# Side Chains at a Minibinder's Interface with Flavin Reductase

The starting design is a helical minibinder of 68 residues, modelled against a flavin reductase from a Chloroflexota bacterium.

Target: MYRVEVDTEKGVCMPVDDATFRKTMGSFVSGVTVVTTVYDNVRYGMTVSSFCSLSLQPQLLLVCLNSTLPTYNAILKSGKFGVSILAAHQAHLSQRFASREIDKFAGVAWSSGSLGMPLIDDCCTTIECNLAHVLPGGDHAIVVGALMHATTNDHEPLVYAQGAYRQIV

Starting binder: SLYDLLASDVKLSPEQKAEIWDELRIAYLKADEGDKERKAEIRELLEMVYKKVKRQGFTDEEVFSIFQ

Backbone model:
């Protein structure tokens, strides 16, 4: 139970500071994805750990994207996106797609899927989605995708927890 | 001009900076590979956007998230 209402007189709507919030969320183990799209012949991509399955009928998933960023806006324009679930050997790609590189795809092994989405080669799983819904979530949006295509490989997944890449043992 | 805006003390919102960054990035990616002067010019403007964000006192993580 959060104690949010204890401090209402100060007008504070942030029960913990940013560092504590990030540390708190970091206790929950996650995989790492690269979310991609193409619009007007320009490729976009960003590293995302906020991915989960949503529905079996229809087959839906979601990612949470910062709604001020170019990749988010490009997904809204294209109506489609790719998800590449990174393998344990691909921590460098996680860092690459979280960087400010002008062309994050330069020197990266990727392939175009059936919907035309850039998909990272040799990762655990690639998925292509049609955009189904966009729901507000503060400074992020819940971006719901209807699964259209998926391919899996036999790789150990990249794991992120407590601010670091971890190994499954 | 965009150069004058970026060199000034005018504060831009995170949304405005992200939009300017993406427009410059698109221009860079679409520029003719042989037009090295234009690519270098755009790269200089991109660096100015980055520096402007840092001058506004954002943490390294806040700067980083603006460009994702």
């Amino acid at each position: 139970m959060y104690r949010v209402e204890v401090d209402t007189e100060k007008g504070v709507c942030m029960p913990v500071d940013d560092a504590t919030f990030r540390k708190t969320m970091g206790s929950f183990v996650s995989g790492v994805t690269v979310v991609t799209t193409v619009y007007d012949n320009v490729r976009y991509g960003m590293t995302v750990s906020s991915f989960c399955s949503l529905s079996l009928q229809p087959q839906l998933l979601l990612v949470c994207l910062n709604s001020t960023l170019p990749t988010y806006n490009a997904i809204l324009k294209s109506g489609k996106f790719g998800v590449s679930i990174l393998a344990a050997h691909q921590a460098h790609l996680s860092q690459r797609f979280a960087s400010r590189e002008i062309d994050k795809f330069a020197g990266v092994a990727w392939s175009s899927g059936s919907l035309g989405m850039p998909l990272i080669d040799d990762c655990c799983t690639t998925i292509e989605c049609n955009l189904a819904h966009v729901l507000p979530g503060g400074d992020h949006a819940i971006v719901v995708g209807a699964l259209m295509h998926a391919t899996t490989n036999d790789h150990e997944p990249l794991v992120y927890a407590q601010g670091a890449y971890r190994q499954i043992v | 001009s965009l150069y004058d805006l970026l060199a000034s003390d005018v504060k831009l919102s995170p949304e405005q900076k992200a939009e300017i960054w993406d427009e410059l990035r698109i221009a860079y990616l679409k520029a003719d590979e042989g037009d090295k002067e234009r690519k270098a010019e755009i790269r200089e403007l991109l660096e100015m956007v980055y520096k402007k964000v840092k001058r506004q006192g954002f943490t390294d993580e806040e700067v980083f998230s603006i460009f994702q």

Binder helix 2 supplies most of the contacts, running past target Asp40, Val42, Tyr44, Thr68 and Pro70. Helices 2 and 3 both meet the target loop carrying Arg100 and Ile102, while helix 4 forms a salt bridge with target Arg22.

All structures and binding outcomes here are computational estimates, and none has been measured. Each mutant is compared with its parent, the best design up to that point.

## Helix 4 and the middle of helix 2

The predicted effect of phenylalanine 64 to asparagine on binding is neutral. The phenylalanine only grazes target Ala98 and Ser99, and in a shifted pose the asparagine grazes Ala98 and Arg100. There is apparently little packing to lose.

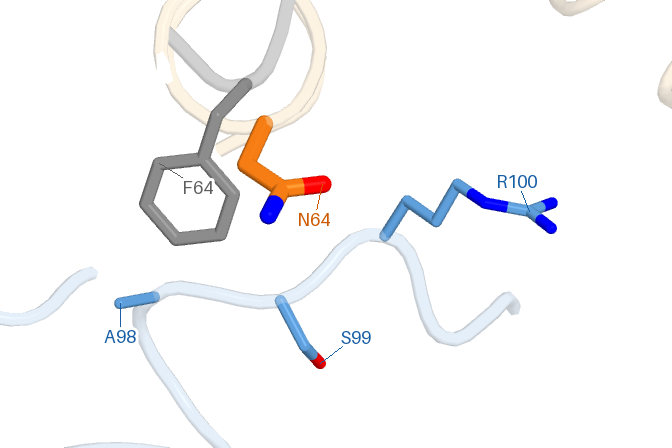
Phenylalanine 64 to asparagine near target Ala98, Ser99 and Arg100, with the old side chain gray, the new one orange and target residues blue. The close-ups each come from a single predicted structure, whose polar contacts are dashed; a bond that most other predictions lack is treated as absent in the text.

Isoleucine 26 to valine improves predicted affinity and becomes the parent. Both side chains pack against target Val42, but valine is one carbon smaller. The pose shifts: binder Arg25 gains a hydrogen bond to the backbone of target Ile102, and binder Gln68 reaches target Met46 and Leu69. Less bulk may let the binder settle more snugly.

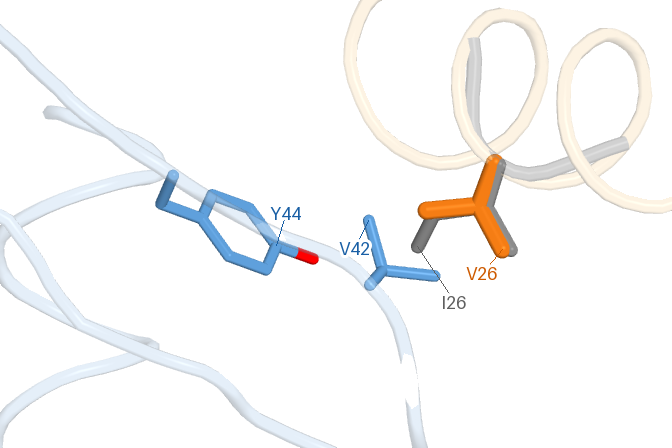
Isoleucine 26 to valine beside target Val42 and Tyr44.

Arginine 25 to glutamate with glutamate 61 to arginine is predicted to fall far behind the parent. No reliable pose emerges. In the parent, Arg25 lies against target Tyr44 and Ile102, and Glu61 pairs with target Arg22. Reversing either charge could be responsible.

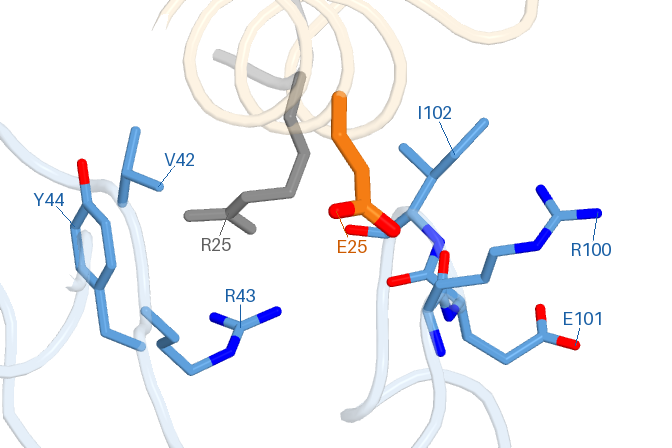
Arginine 25 to glutamate, overlaid on the parent's pose near target Tyr44 and Ile102.

Modelling arginine 25 to histidine suggests far poorer binding. This mutation alone leaves the binder's placement uncertain. Arginine offers a long stem for packing and a tip that donates hydrogen bonds, and the shorter histidine probably cannot serve both roles.

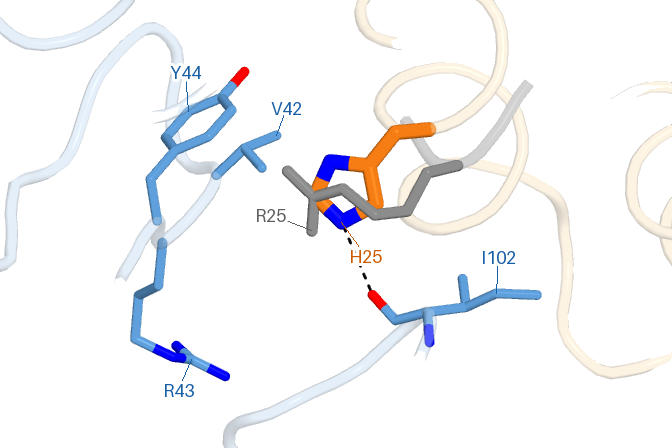
Arginine 25 to histidine near target Tyr44 and Ile102.

Changing valine 26 to tryptophan brings a large predicted impairment. Valine's packing against target Val42 gives way to no dependable arrangement. Together with the isoleucine comparison, this suggests that room here is tight.

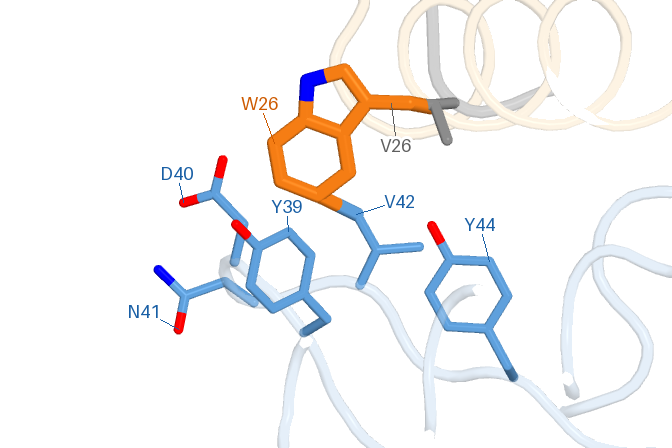
Valine 26 to tryptophan beside target Val42 and Tyr44.

## Around target Thr68 and Arg100

Following glutamate 15 to tyrosine, predicted binding is essentially unchanged. Either residue rests on target Thr68, so this contact does not seem to need a negative charge. The pose shifts and binder Gln68 loses its contacts with target Met46, Leu69 and Thr71, without a clear net cost.

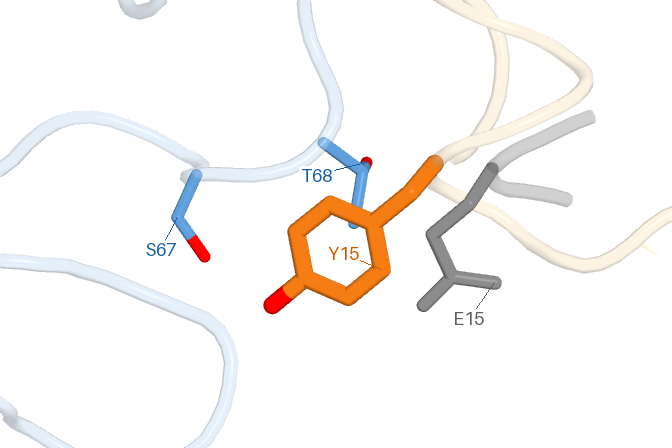
Glutamate 15 to tyrosine beside target Ser67 and Thr68.

The computed effect of phenylalanine 67 to methionine is also neutral. Both pack against target Arg100, suggesting that a flexible hydrophobic chain can stand in for the ring. Binder Gln68 loses the same contacts as in the previous mutant.

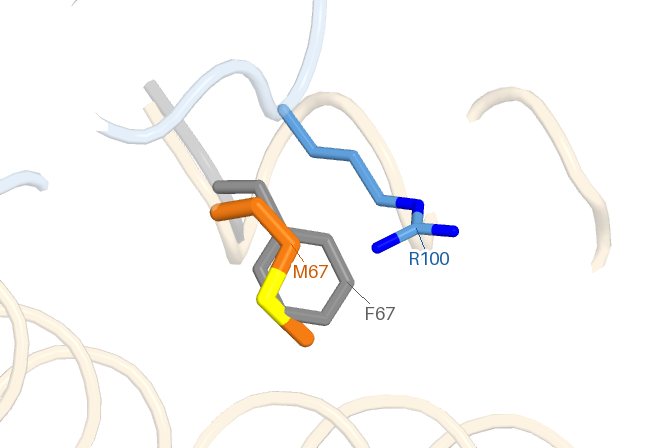
Phenylalanine 67 to methionine beside target Arg100.

Tyrosine 50 to glutamate leaves predicted affinity level with the parent's. Glutamate still lies against target Arg100, but the pose shifts and binder Glu47 and Phe67 lose their salt bridge and packing, respectively, with that arginine. Adding an opposite charge need not help when existing contacts are displaced.

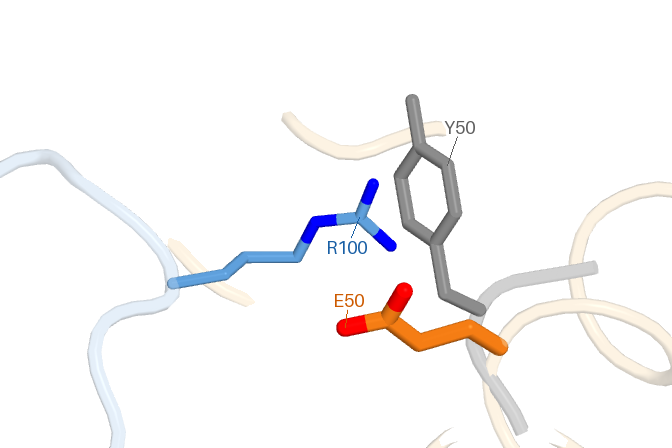
Tyrosine 50 to glutamate beside target Arg100.

## Along helix 2

Tyrosine 28 to valine is predicted to underperform the parent by a wide margin. The tyrosine packs against target Ile102, whereas the mutant has no trustworthy pose. Valine is hydrophobic but probably too short here, and it is also less suited to a helix.

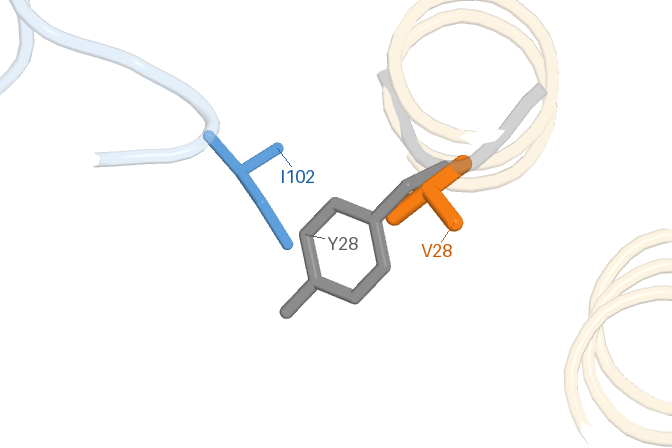
Tyrosine 28 to valine near target Ile102.

Modelling lysine 30 to asparagine suggests unchanged binding. Lysine forms a salt bridge with target Asp40 and a hydrogen bond to its backbone, while asparagine makes no lasting contact. New packing, including binder Arg43 on target Ile102 and binder Phe64 on target Arg100, may compensate, although binder Gln68 loses contacts.

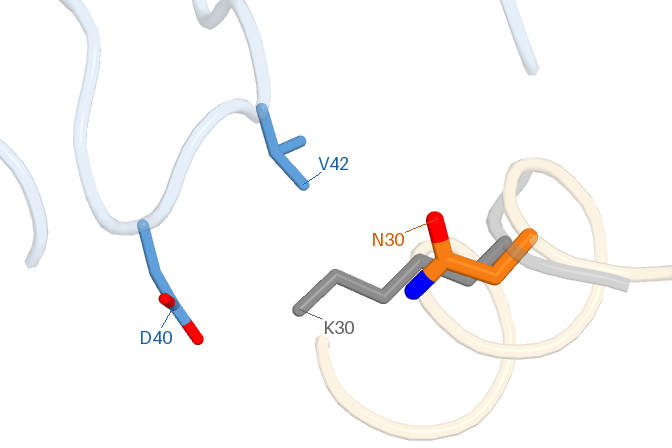
Lysine 30 to asparagine near target Asp40 and Val42.

Combining tryptophan 21 to glutamine and leucine 29 to histidine causes a large predicted loss. In the parent, Trp21 packs on target Arg100, and Leu29 on target Ile102 and Asp103. The mutant sits differently, with Gln21 just brushing target Thr68 to Pro70 and His29 brushing target Val42 and Arg43. Losing hydrophobic surface is a plausible cause, but the mutations cannot be judged separately.

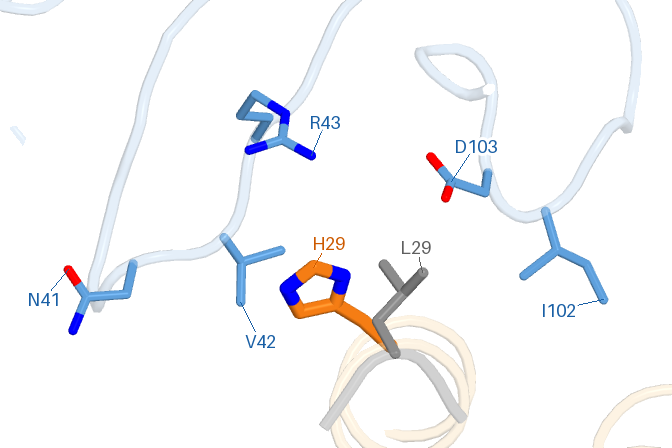
Leucine 29 to histidine near target Val42, Arg43, Ile102 and Asp103.

Following aspartate 22 to histidine, the complex is expected to bind more weakly. Aspartate hydrogen-bonds to target Tyr44 and packs against it and Pro70, but histidine keeps only Pro70. Binder Arg25 also leaves that tyrosine and comes near the like charge of target Lys104, while binder Val26 leaves target Val42. The aspartate may help hold the helix in register.

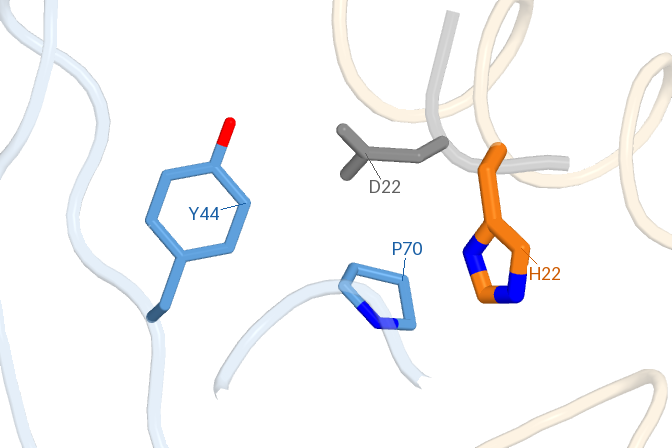
Aspartate 22 to histidine beside target Tyr44 and Pro70.

The predicted effect of aspartate 22 to glutamate with tyrosine 28 to leucine is detrimental. In a different pose, Leu28 still packs on target Ile102, while Glu22 retains target Pro70 and loses Tyr44. Keeping the charge does not preserve the hydrogen bond here, though either mutation could account for the decline.

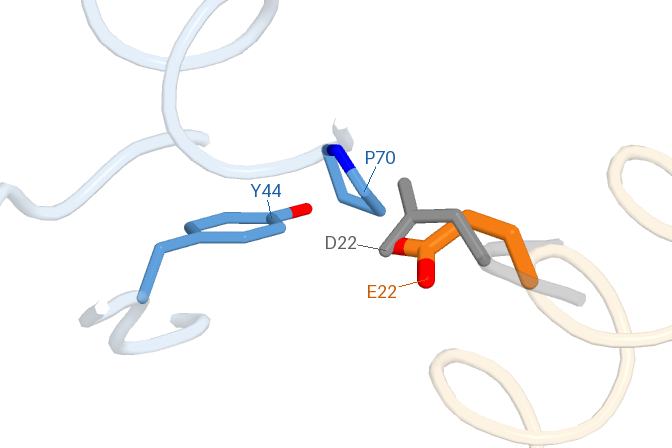
Aspartate 22 to glutamate beside target Tyr44 and Pro70.

Arginine 25 to tryptophan with tyrosine 28 to methionine sharply lowers predicted affinity. Both original residues contact target Ile102, and the mutant cannot be placed with confidence. This fits the earlier sensitivity of both positions without separating their contributions.

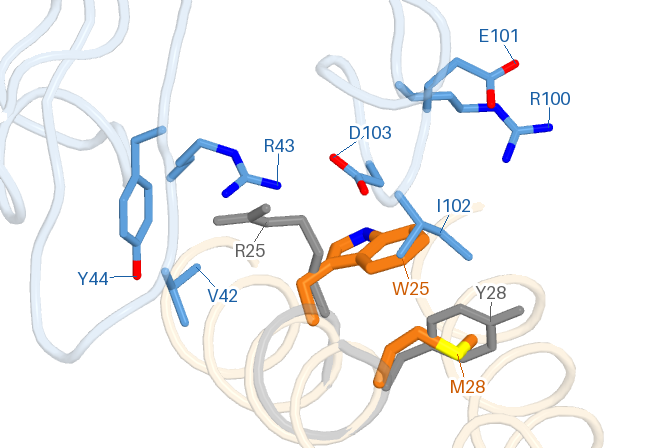
Arginine 25 to tryptophan and tyrosine 28 to methionine, overlaid on the parent's pose near target Tyr44 and Ile102.

## The start of helix 2

Alanine 18 to histidine is predicted to underperform the parent. Alanine fits against target Pro70, whereas histidine lies on Leu69. The salt bridge from binder Glu47 to target Arg100 disappears, as do binder Gln68's contacts with target Met46 and Thr71. The ring may be too bulky for alanine's place.

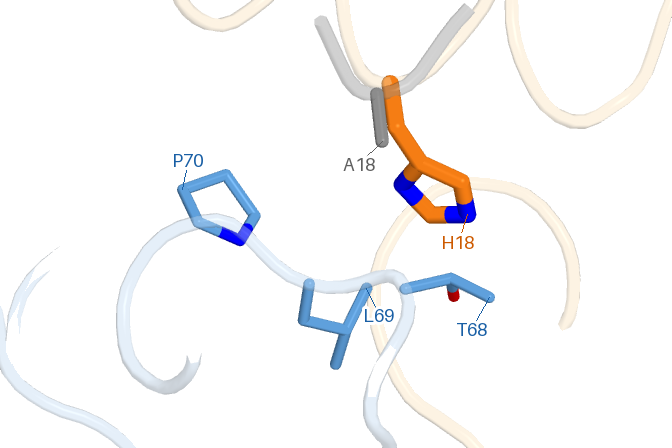
Alanine 18 to histidine near target Thr68, Leu69 and Pro70.

Modelling glutamate 15 to lysine with lysine 17 to leucine suggests better binding, and both mutations are carried forward. Lys15 rests on target Thr68 as the glutamate does, and neither residue at position 17 touches the target consistently. The contacts do not explain the gain or show which mutation supplies it.

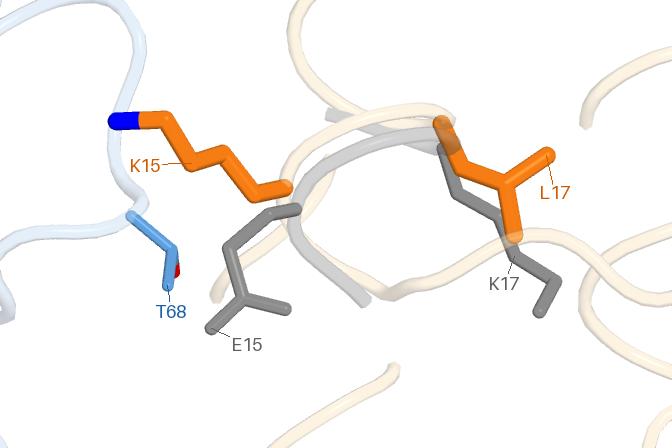
Glutamate 15 to lysine and lysine 17 to leucine, with target Thr68.

## Along helix 4

Changing phenylalanine 64 to asparagine in this parent impairs predicted binding. The ring now packs against target Ala98, while asparagine has no stable contact. Binder Ala18 also loses target Pro70, and binder Gln68 trades hydrogen bonds with target Thr71 for one with Lys104. The same mutation is neutral in the starting design, probably because the ring has less packing to lose there.

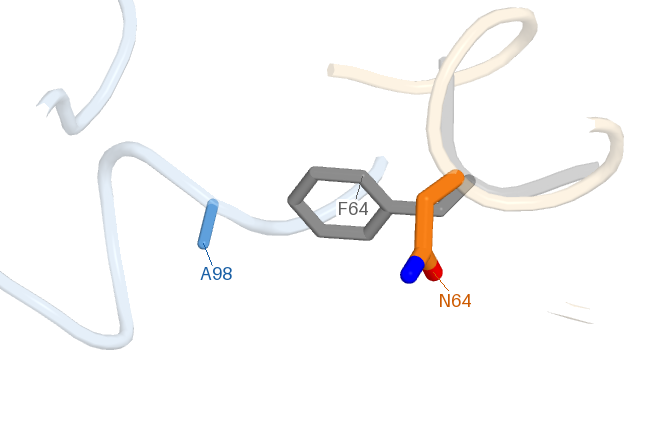
Phenylalanine 64 to asparagine near target Ala98.

Following glutamate 61 to tyrosine, predicted binding is far weaker. Glutamate only skims target Arg22 in this parent, and tyrosine skims target Asn66, Asp139 and His140. The pose shifts, pulling binder Ala18, Asp22 and Phe64 off their packing with target Pro70, Tyr44 and Ala98, respectively. These losses seem to outweigh new packing by binder Phe64 and Ser65.

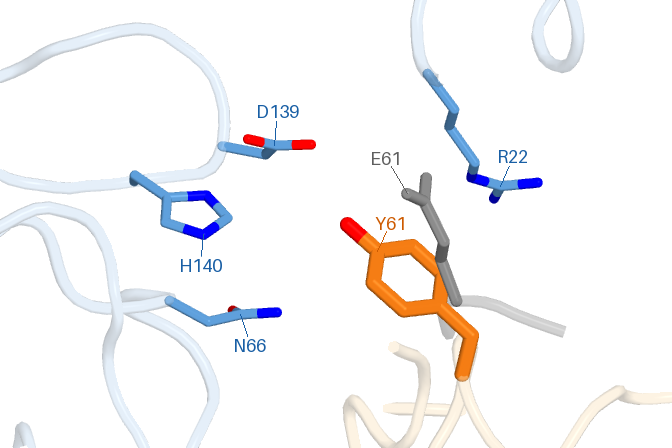
Glutamate 61 to tyrosine near target Arg22, Asn66, Asp139 and His140.

The predicted effect of serine 65 to alanine is favorable, and it is kept. Serine hydrogen-bonds to target Asn66, whereas alanine packs against Asn66, Thr68 and Leu69. A snug methyl group may be worth more than a polar bond that competes with water, and alanine also favors helices.

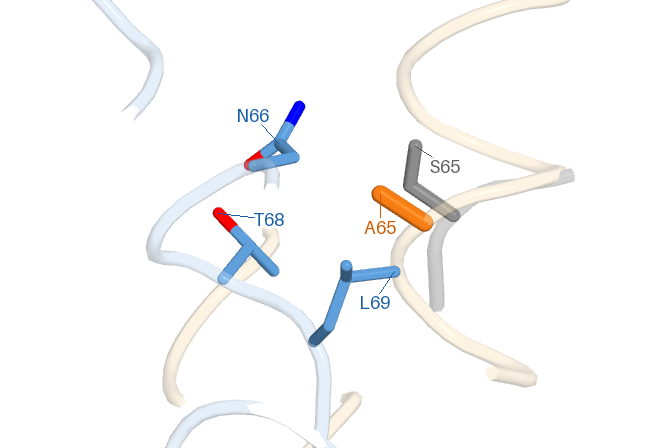
Serine 65 to alanine beside target Asn66, Thr68 and Leu69.

## What the target wants

The best design overall carries Lys15, Leu17, Val26 and Ala65. It has a confidently modelled interface and is predicted to bind far better than the start.

Final binder: SLYDLLASDVKLSPKQLAEIWDELRVAYLKADEGDKERKAEIRELLEMVYKKVKRQGFTDEEVFAIFQ

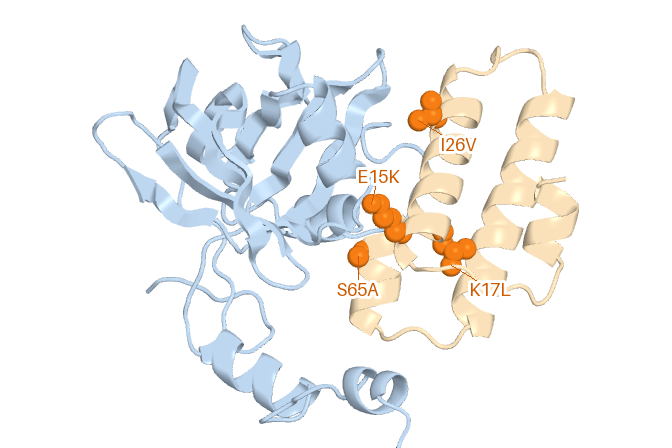
The final complex, with the target pale blue, the binder pale orange and side chains that differ from the start as orange spheres.

The predictions favor a binder anchored on target Tyr44 and Ile102. Binder Arg25 spans them, Asp22 hydrogen-bonds to the tyrosine, and Tyr28, Leu29 and Leu46 pack around the isoleucine. Binder Trp21 lies against target Arg100, although it is never tested alone. Hydrophobic Phe64 suits target Met46 and Ala98.

Small side chains are favored at close approaches: binder Ala18 by target Pro70, Val26 on target Val42, and Ala65 by target Asn66 and Leu69. Binder positions 15, 30, 50 and 67 appear more tolerant, with Lys15 and Leu17 favored as a pair.

The predictions argue against adding bulk at binder positions 18, 26 and 61, shortening Tyr28 to valine, making position 64 small and polar once it packs, or replacing Asp22 or Arg25.